The target is the ribonuclease P protein component from Actinomycetota.

Target sequence: MVSLIGRIHLRHDFRRLRREGRTVRRGPLSLIHCPTGSSVRFAYAIPRIVGPAVVRNRVRRRLRAILNELDRQPGGIAPGDYLVRVSQDVAASSYAELEQCLSDAIIAVANHSPFPPKKQLSDEENTS

Starting binder sequence: SEREMLEILREILERIEAEEDLEEAFSDLLMYWLEYFERLDENPEGADGESYREIIDMIEEMKEIAGRKMDEEEDEEDADQ

Predicted starting complex, target first:
């Protein structure tokens, strides 16, 4: 399976995200988004107060799995750089609760993006 | 304190250089990066501002190193195909 969700790791991109990003909060999730025209990249900020490393790694894997599934749906995820920040309460959330919160946050930031979400990258028919 | 933070960063750098738990190291760096910018934003001209900027710069460099190592791991897996 080829994932189209990339990583953010350059200082300039993180500084732009902090300076210019729009923040949406849903449950234990805070999503910061800075629109771009072409790629979808994520970073995950999971504070140590959430729990030991095994708990934090599980949270990260669940968030990534949810995002990969959302990226496969029609419309996908709006292009841009994203930072997912979680609160202490995230470990008590069920997978379904996190999925709903993250989906709602993604939809909310897309409504403010000047770039429409890209379609899935399979060769579906042109709908322009 | 600055001394305590430098010890923490040294430990994280050792994990990055050993290529151990790169995803966790990156997440830790990102959390500290956010915390230090929040401190700087609250009092940008305070006595500790220069120290905070120096710590932020170090964290940013370490995040770039970890990110490149994670990309290299993915490229090596693909290149062997």
């Amino acid at each position: 399976m080829v994932s189209l969700i990339g990583r953010i790791h350059l200082r300039h991109d993180f500084r732009r995200l902090r300076r210019e990003g729009r923040t949406v909060r849903r449950g234990p999730l805070s999503l910061i988004h800075c629109p771009t025209g072409s790629s979808v990249r994520f970073a995950y900020a999971i504070p140590r107060i959430v729990g030991p490393a095994v708990v934090r790694n599980r949270v990260r894997r669940r968030l990534r799995a949810i995002l990969n599934e959302l990226d496969r749906q029609p419309g996908g995820i709006a292009p841009g750089d994203y930072l997912v920040r979680v609160s202490q309460d995230v470990a008590a959330s069920s997978y379904a609760e996190l999925e709903q919160c993250l989906s709602d946050a993604i939809i909310a930031v897309a409504n403010h993006s000047p770039f429409p979400p890209k379609k899935q990258l399979s060769d579906e028919e042109n709908t322009s | 304190s600055e001394r305590e933070m430098l010890e923490i960063l040294r430990e994280i750098l050792e994990r990055i250089e050993a290529e151990e738990d790169l995803e966790e190291a990156f997440s830790d760096l990102l959390m500290y990066w956010l915390e230090y910018f929040e401190r700087l934003d609250e009092n940008p001209e305070g006595a500790d501002g220069e120290s905070y900027r120096e710590i932020i710069d170090m964290i940013e460099e370490m995040k770039e190193i970890a990110g490149r190592k994670m990309d290299e791991e993915e490229d090596e897996e693909d290149a062997d195909q």

All structures and binding changes described here are computational predictions, not laboratory measurements.

The first step combines M31K, E38M and E64T, and is predicted to hurt binding severely. No reliable complex emerges. In the parent (the best design so far), Met31 lies against target Ala45, Ile46 and Pro47, while Glu38 and Glu64 pair with target Arg85 and Arg11. Adding charge at a nonpolar patch and removing salt bridges could both be costly.

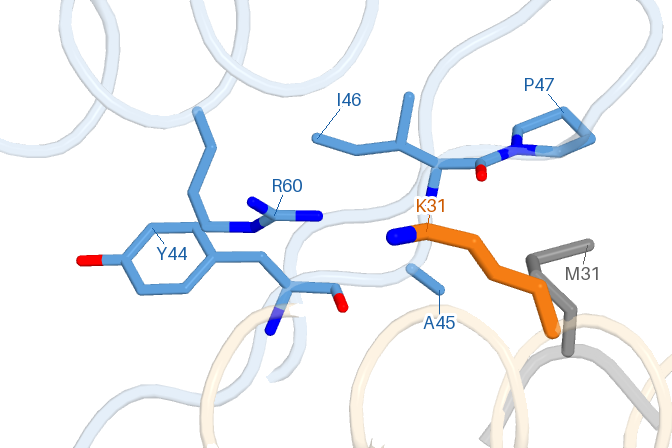
M31K overlaid on the parent's pose near target Ala45, Ile46 and Pro47, with the old side chain gray, the new one orange and target residues blue. Here and below, any dashes link polar atoms that lie close in one sampled model; a bond that most other predictions lack is treated as absent in the text.

When L30Q, Y32H and E60I enter the binder, predicted affinity falls sharply. The variant cannot be placed with confidence. The parent's Leu30 sits among target Phe14, Ala43, Ala45 and Leu83, a hydrophobic setting that may suit glutamine poorly. Its Tyr32 only grazes target Arg48, but its Glu60 forms a salt bridge to target Arg15 that isoleucine cannot make.

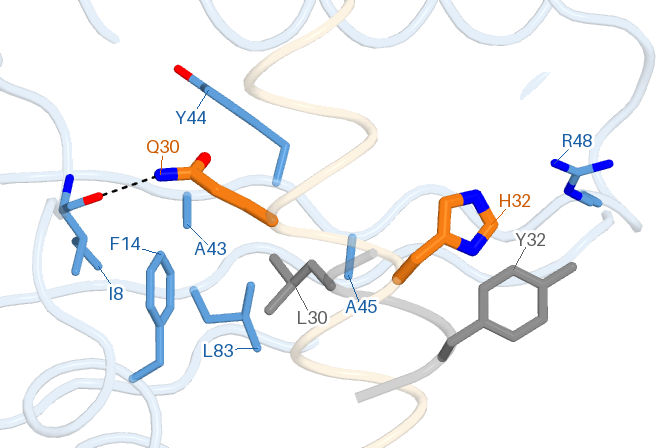
L30Q and Y32H with target Phe14, Ala43, Ala45, Arg48 and Leu83.

Once F26T is made, the modelled interaction is badly undermined. The parent's Phe26 rests against target His9 and Phe14, and the variant has no dependable binding mode. A small, polar threonine probably cannot cover the surface that the ring occupies.

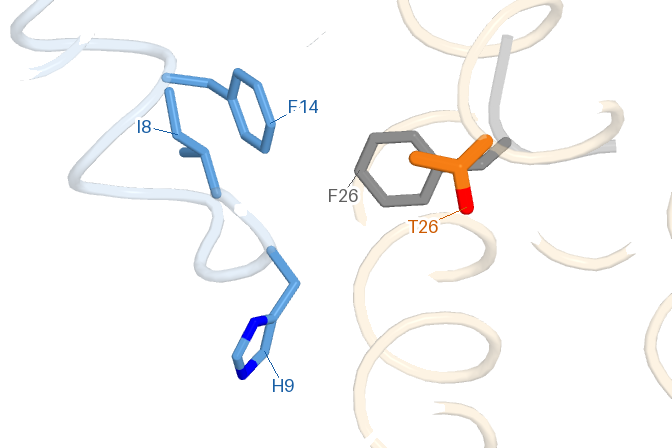
F26T with target Ile8, His9 and Phe14.

The S27W, D71N and E74Q swaps together carry a large predicted penalty. The binder's position becomes uncertain. In the parent, Ser27 hydrogen-bonds to the backbone of target Tyr44 and Ile46, where tryptophan may not fit. Binder Asp71 and Glu74 both pair with target Arg7, and their replacements lack the charge to do so.

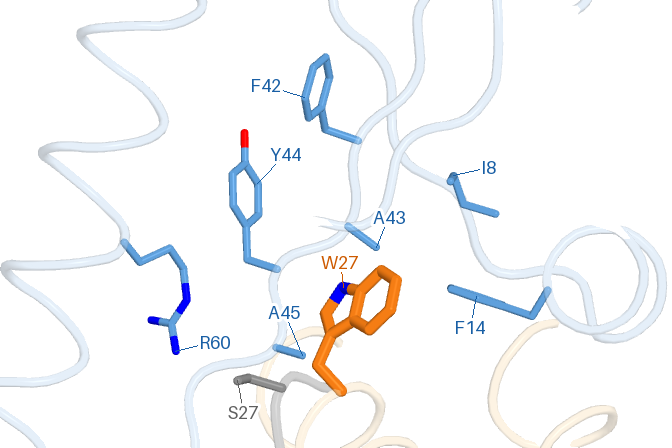
S27W overlaid on the parent's pose near target Ala43, Tyr44 and Ala45.

With E24D present, the binder's hold is expected to tighten. Asp24 keeps the salt bridge that Glu24 makes to target Arg56, and binder Asp21 gains a hydrogen bond to target Asn57. The shorter acid may let this region settle closer, although binder Arg15 now approaches the like charge of target Arg56. This variant becomes the parent.

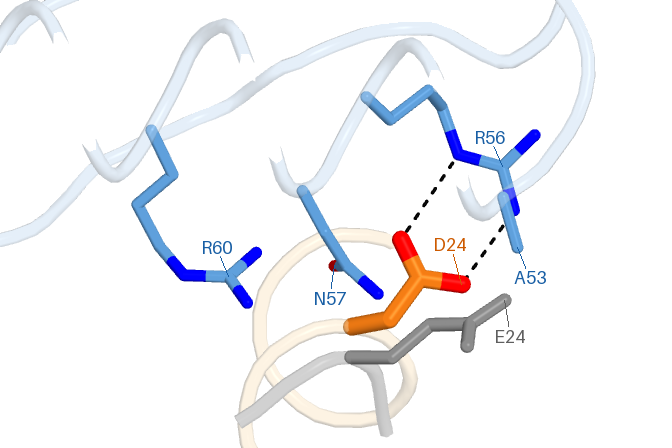
E24D with target Ala53, Arg56, Asn57 and Arg60.

The next step, L30A with E60L and D80A, appears in the model to hurt binding greatly. Ala30 retains only Ala45 of the target residues that Leu30 touches. Leu60 gives up the salt bridge to target Arg15 and lies along target Arg11, Phe14 and Arg15, while binder Trp33 trades target Arg15 for Leu83. Binder position 80 has no steady contact in either form. The new packing may not repay what is lost.

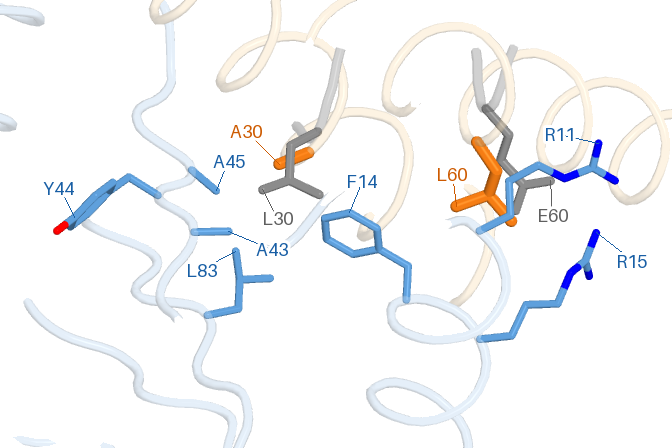
L30A and E60L with target Arg11, Phe14, Arg15, Ala45 and Leu83.

When E20D, F37N and E60L are introduced, computed affinity drops steeply. No credible arrangement is found. The parent's Glu20 makes no lasting contact, so the likelier causes are the loss of its Phe37 ring against target Arg18 or of its Glu60 charge beside target Arg15.

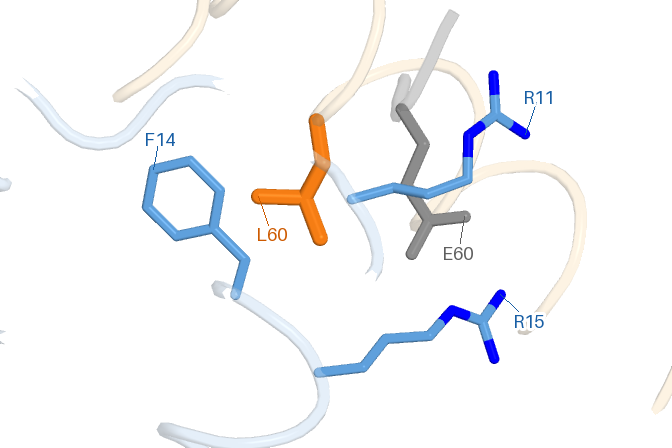
E60L overlaid on the parent's pose near target Arg11, Phe14 and Arg15.

Once W33I, E38Q and E61W are made, the predicted interaction is much weaker. The complex is too uncertain to read. In the parent, Trp33 spans target Phe14, Arg15 and Arg18, a reach that isoleucine lacks, and Glu38 pairs with target Arg85. Binder Glu61 merely brushes target Arg11. Lost aromatic surface and lost charge are both plausible causes.

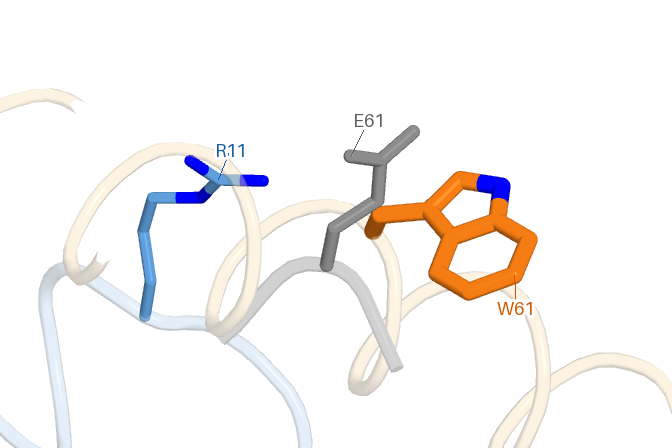
E61W overlaid on the parent's pose near target Arg11.

The E60L swap alone is predicted to hurt binding heavily. The model no longer settles on a placement, which suggests that this parent depends on the salt bridge from Glu60 to target Arg15. This swap could account for both earlier setbacks that include it.

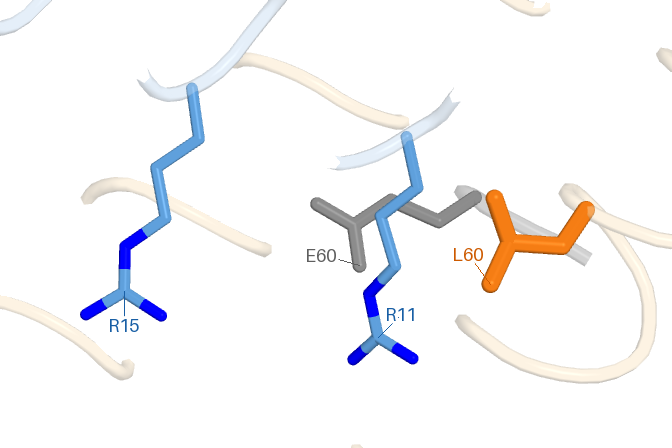
E60L with target Arg11 and Arg15.

With E20D, M31V and F37N in place, the modelled hold tightens. Val31 keeps methionine's contacts with target Ala45, Ile46 and Pro47 using a more compact side chain. Asn37 stays against target Arg18 and adds a hydrogen bond to it. Asp20 remains clear of the target, and binder Asp57 loses its salt bridge to target Arg15. No swap can be credited alone, but all three are carried forward in the new parent.

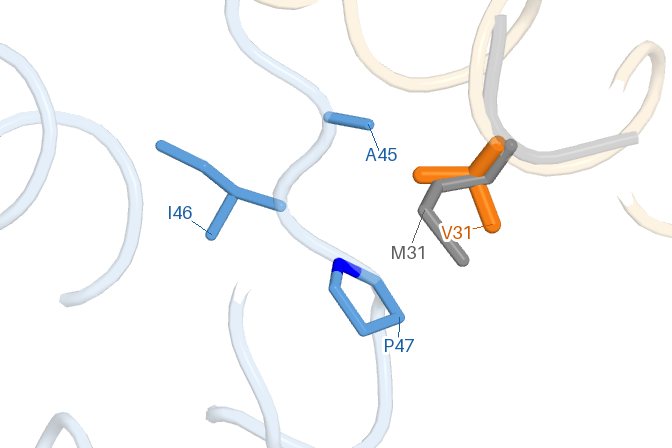
M31V with target Ala45, Ile46 and Pro47.

The combination of E19P, F26H and E50D seems not to matter for predicted binding. Binder positions 19 and 50 make no steady target contact before or after. His26 leaves target His9 and only skims target Phe14, and binder Asp21 loses its bond to target Asn57. New contacts from binder Leu30 to target Tyr44 and binder Glu64 to target Leu10 may compensate. Histidine also retains a flat ring, unlike threonine. The parent is kept.

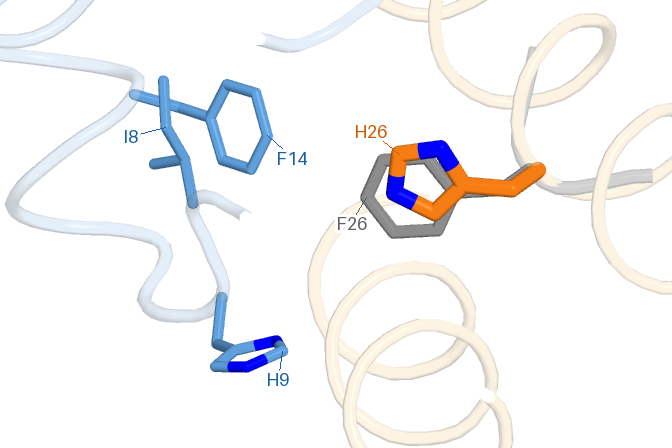
F26H with target Ile8, His9 and Phe14.

When E60L is put alone into this newer parent, predicted affinity falls a long way. Again no trustworthy complex forms. Binder Asp57 has already let go of target Arg15, so the salt bridge from Glu60 is probably hard to spare.

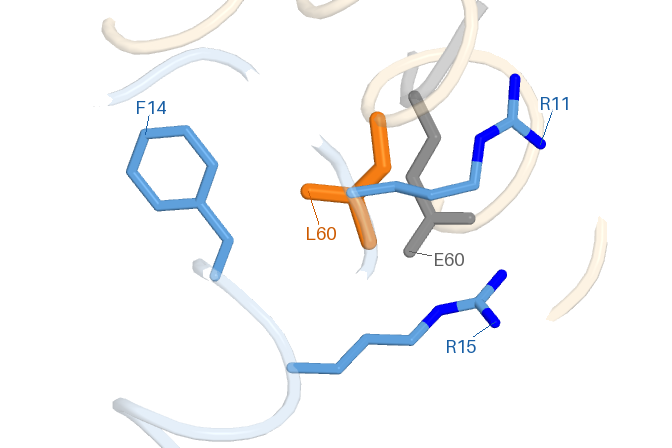
E60L overlaid on the parent's pose near target Arg11, Phe14 and Arg15.

Once D21T, L30Y and E38W are made, the computed interaction is seriously undermined. Tyr30 keeps leucine's hydrophobic partners and adds a hydrogen bond to the backbone of target Ile8, but binder Phe26 loses target Phe14, perhaps through crowding. Thr21 abandons the links Asp21 makes to target Asn57 and Arg60, and Trp38 forfeits the salt bridge to target Arg85. These losses plausibly outweigh the new bond.

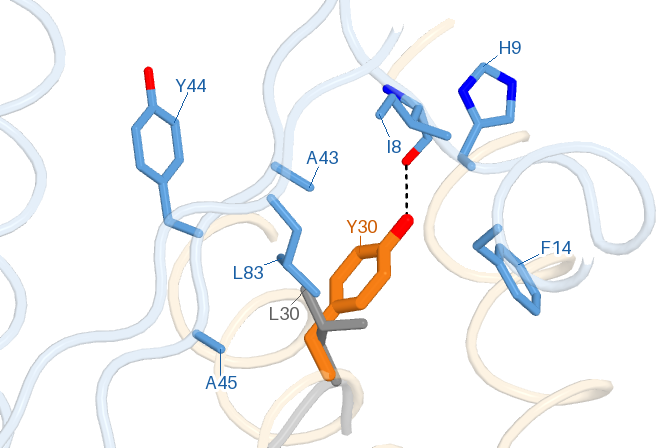
L30Y with target Ile8, Phe14, Ala43, Ala45 and Leu83.

The F26Y, N37R and M70E step is predicted to be very damaging. Tyr26 keeps target Phe14 and exchanges target His9 for a hydrogen bond to the target's Ile8 backbone. Arg37 loses asparagine's hydrogen bond and sets a positive charge against target Arg18. Glu70 pairs with target Arg7, which methionine simply touches, but binder Asp71 loses that same pairing. Binder Asp57 regains target Arg15, while binder Leu30 leaves target Leu83. Repulsion at position 37 is a reasonable suspect, though it is not isolated.

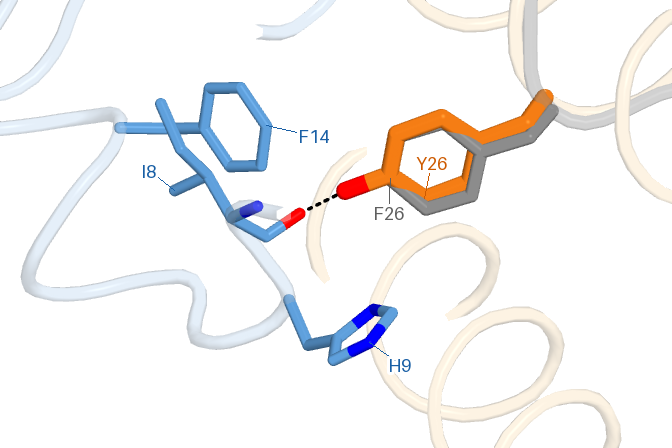
F26Y with target Ile8, His9 and Phe14.

With E23K present, the binder's hold is expected to loosen drastically. The parent's Glu23 forms salt bridges to target Arg60 and Arg64, and the variant has no convincing docked position. Reversing the charge probably turns that attraction into repulsion.

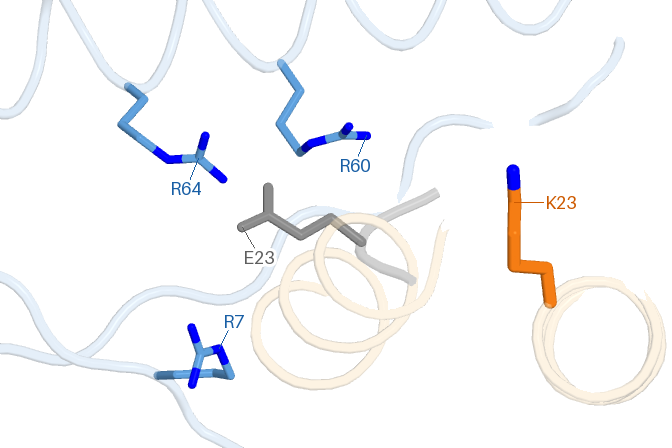
E23K overlaid on the parent's pose near target Arg60 and Arg64.

The step combining L30A, E60L and K63L appears in the model to help binding. Ala30 touches only target Ala45, while binder Trp33 gains target Leu17 and Leu83. Leu60 lies along target Arg11, Phe14 and Arg15, and Leu63 replaces lysine against target Phe14. Binder Asp57 recovers its salt bridge to target Arg15. Binder Arg15 moves away from target Arg56, and binder Asp71 loses a hydrogen bond to target His9.

The two leucines may form a shared hydrophobic surface over target Phe14 while Asp57 takes over the charge pairing. That would fit the poor results for E60L with Lys63 still present. However, the earlier step pairing L30A with E60L also differs in its parent and in D80A, so K63L cannot take sole credit. All three swaps are retained.

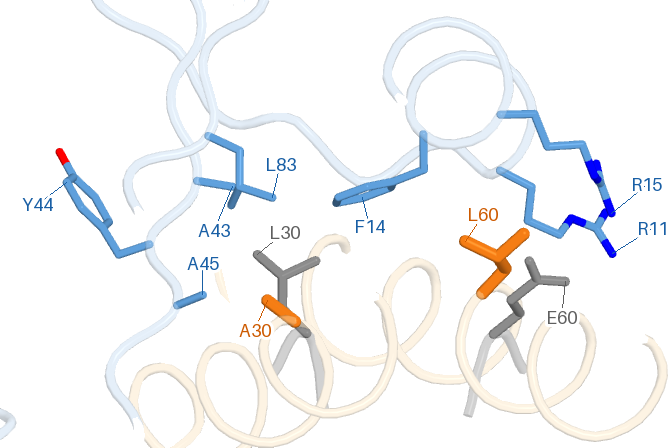
L30A and E60L with target Arg11, Phe14, Arg15, Ala45 and Leu83.

This design is the overall best, carrying E20D, E24D, L30A, M31V, F37N, E60L and K63L. Its interface is modelled with confidence, and its predicted binding is far better than that of the starting binder.

Final binder sequence: SEREMLEILREILERIEAEDDLEDAFSDLAVYWLEYNERLDENPEGADGESYREIIDMILEMLEIAGRKMDEEEDEEDADQ

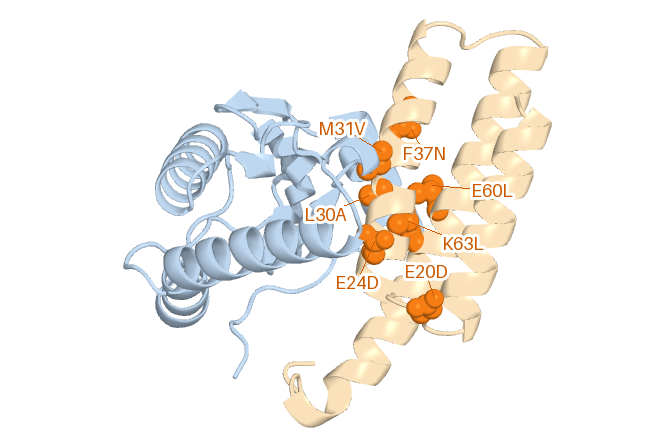
The whole final complex, with the target pale blue, the binder pale orange and side chains that differ from the start as orange spheres.

The predictions favor a binder with a hydrophobic center and an acidic rim. Target Phe14 is covered by binder Phe26, Trp33, Leu60 and Leu63. The target's Ala45 to Pro47 stretch accepts compact nonpolar residues at binder positions 30 and 31, with Ser27 bonding to the target backbone alongside and Leu34 against target Leu83.

At the rim, the favored design meets target arginines with acids: Glu23 for Arg60 and Arg64, Asp24 for Arg56, Asp28 for Arg48, Glu38 for Arg85, Asp57 for Arg15, Glu64 for Arg11, and Asp71 and Glu74 for Arg7. Binder Asn37 and Asp41 share target Arg18.

Single swaps argue most clearly against a positive charge at binder position 23, threonine in place of the ring at 26, and leucine at 60 without supporting changes. Combined swaps suggest, less firmly, avoiding positive charge at 31 and 37, bulk at 27, and the loss of Trp33 or Glu38.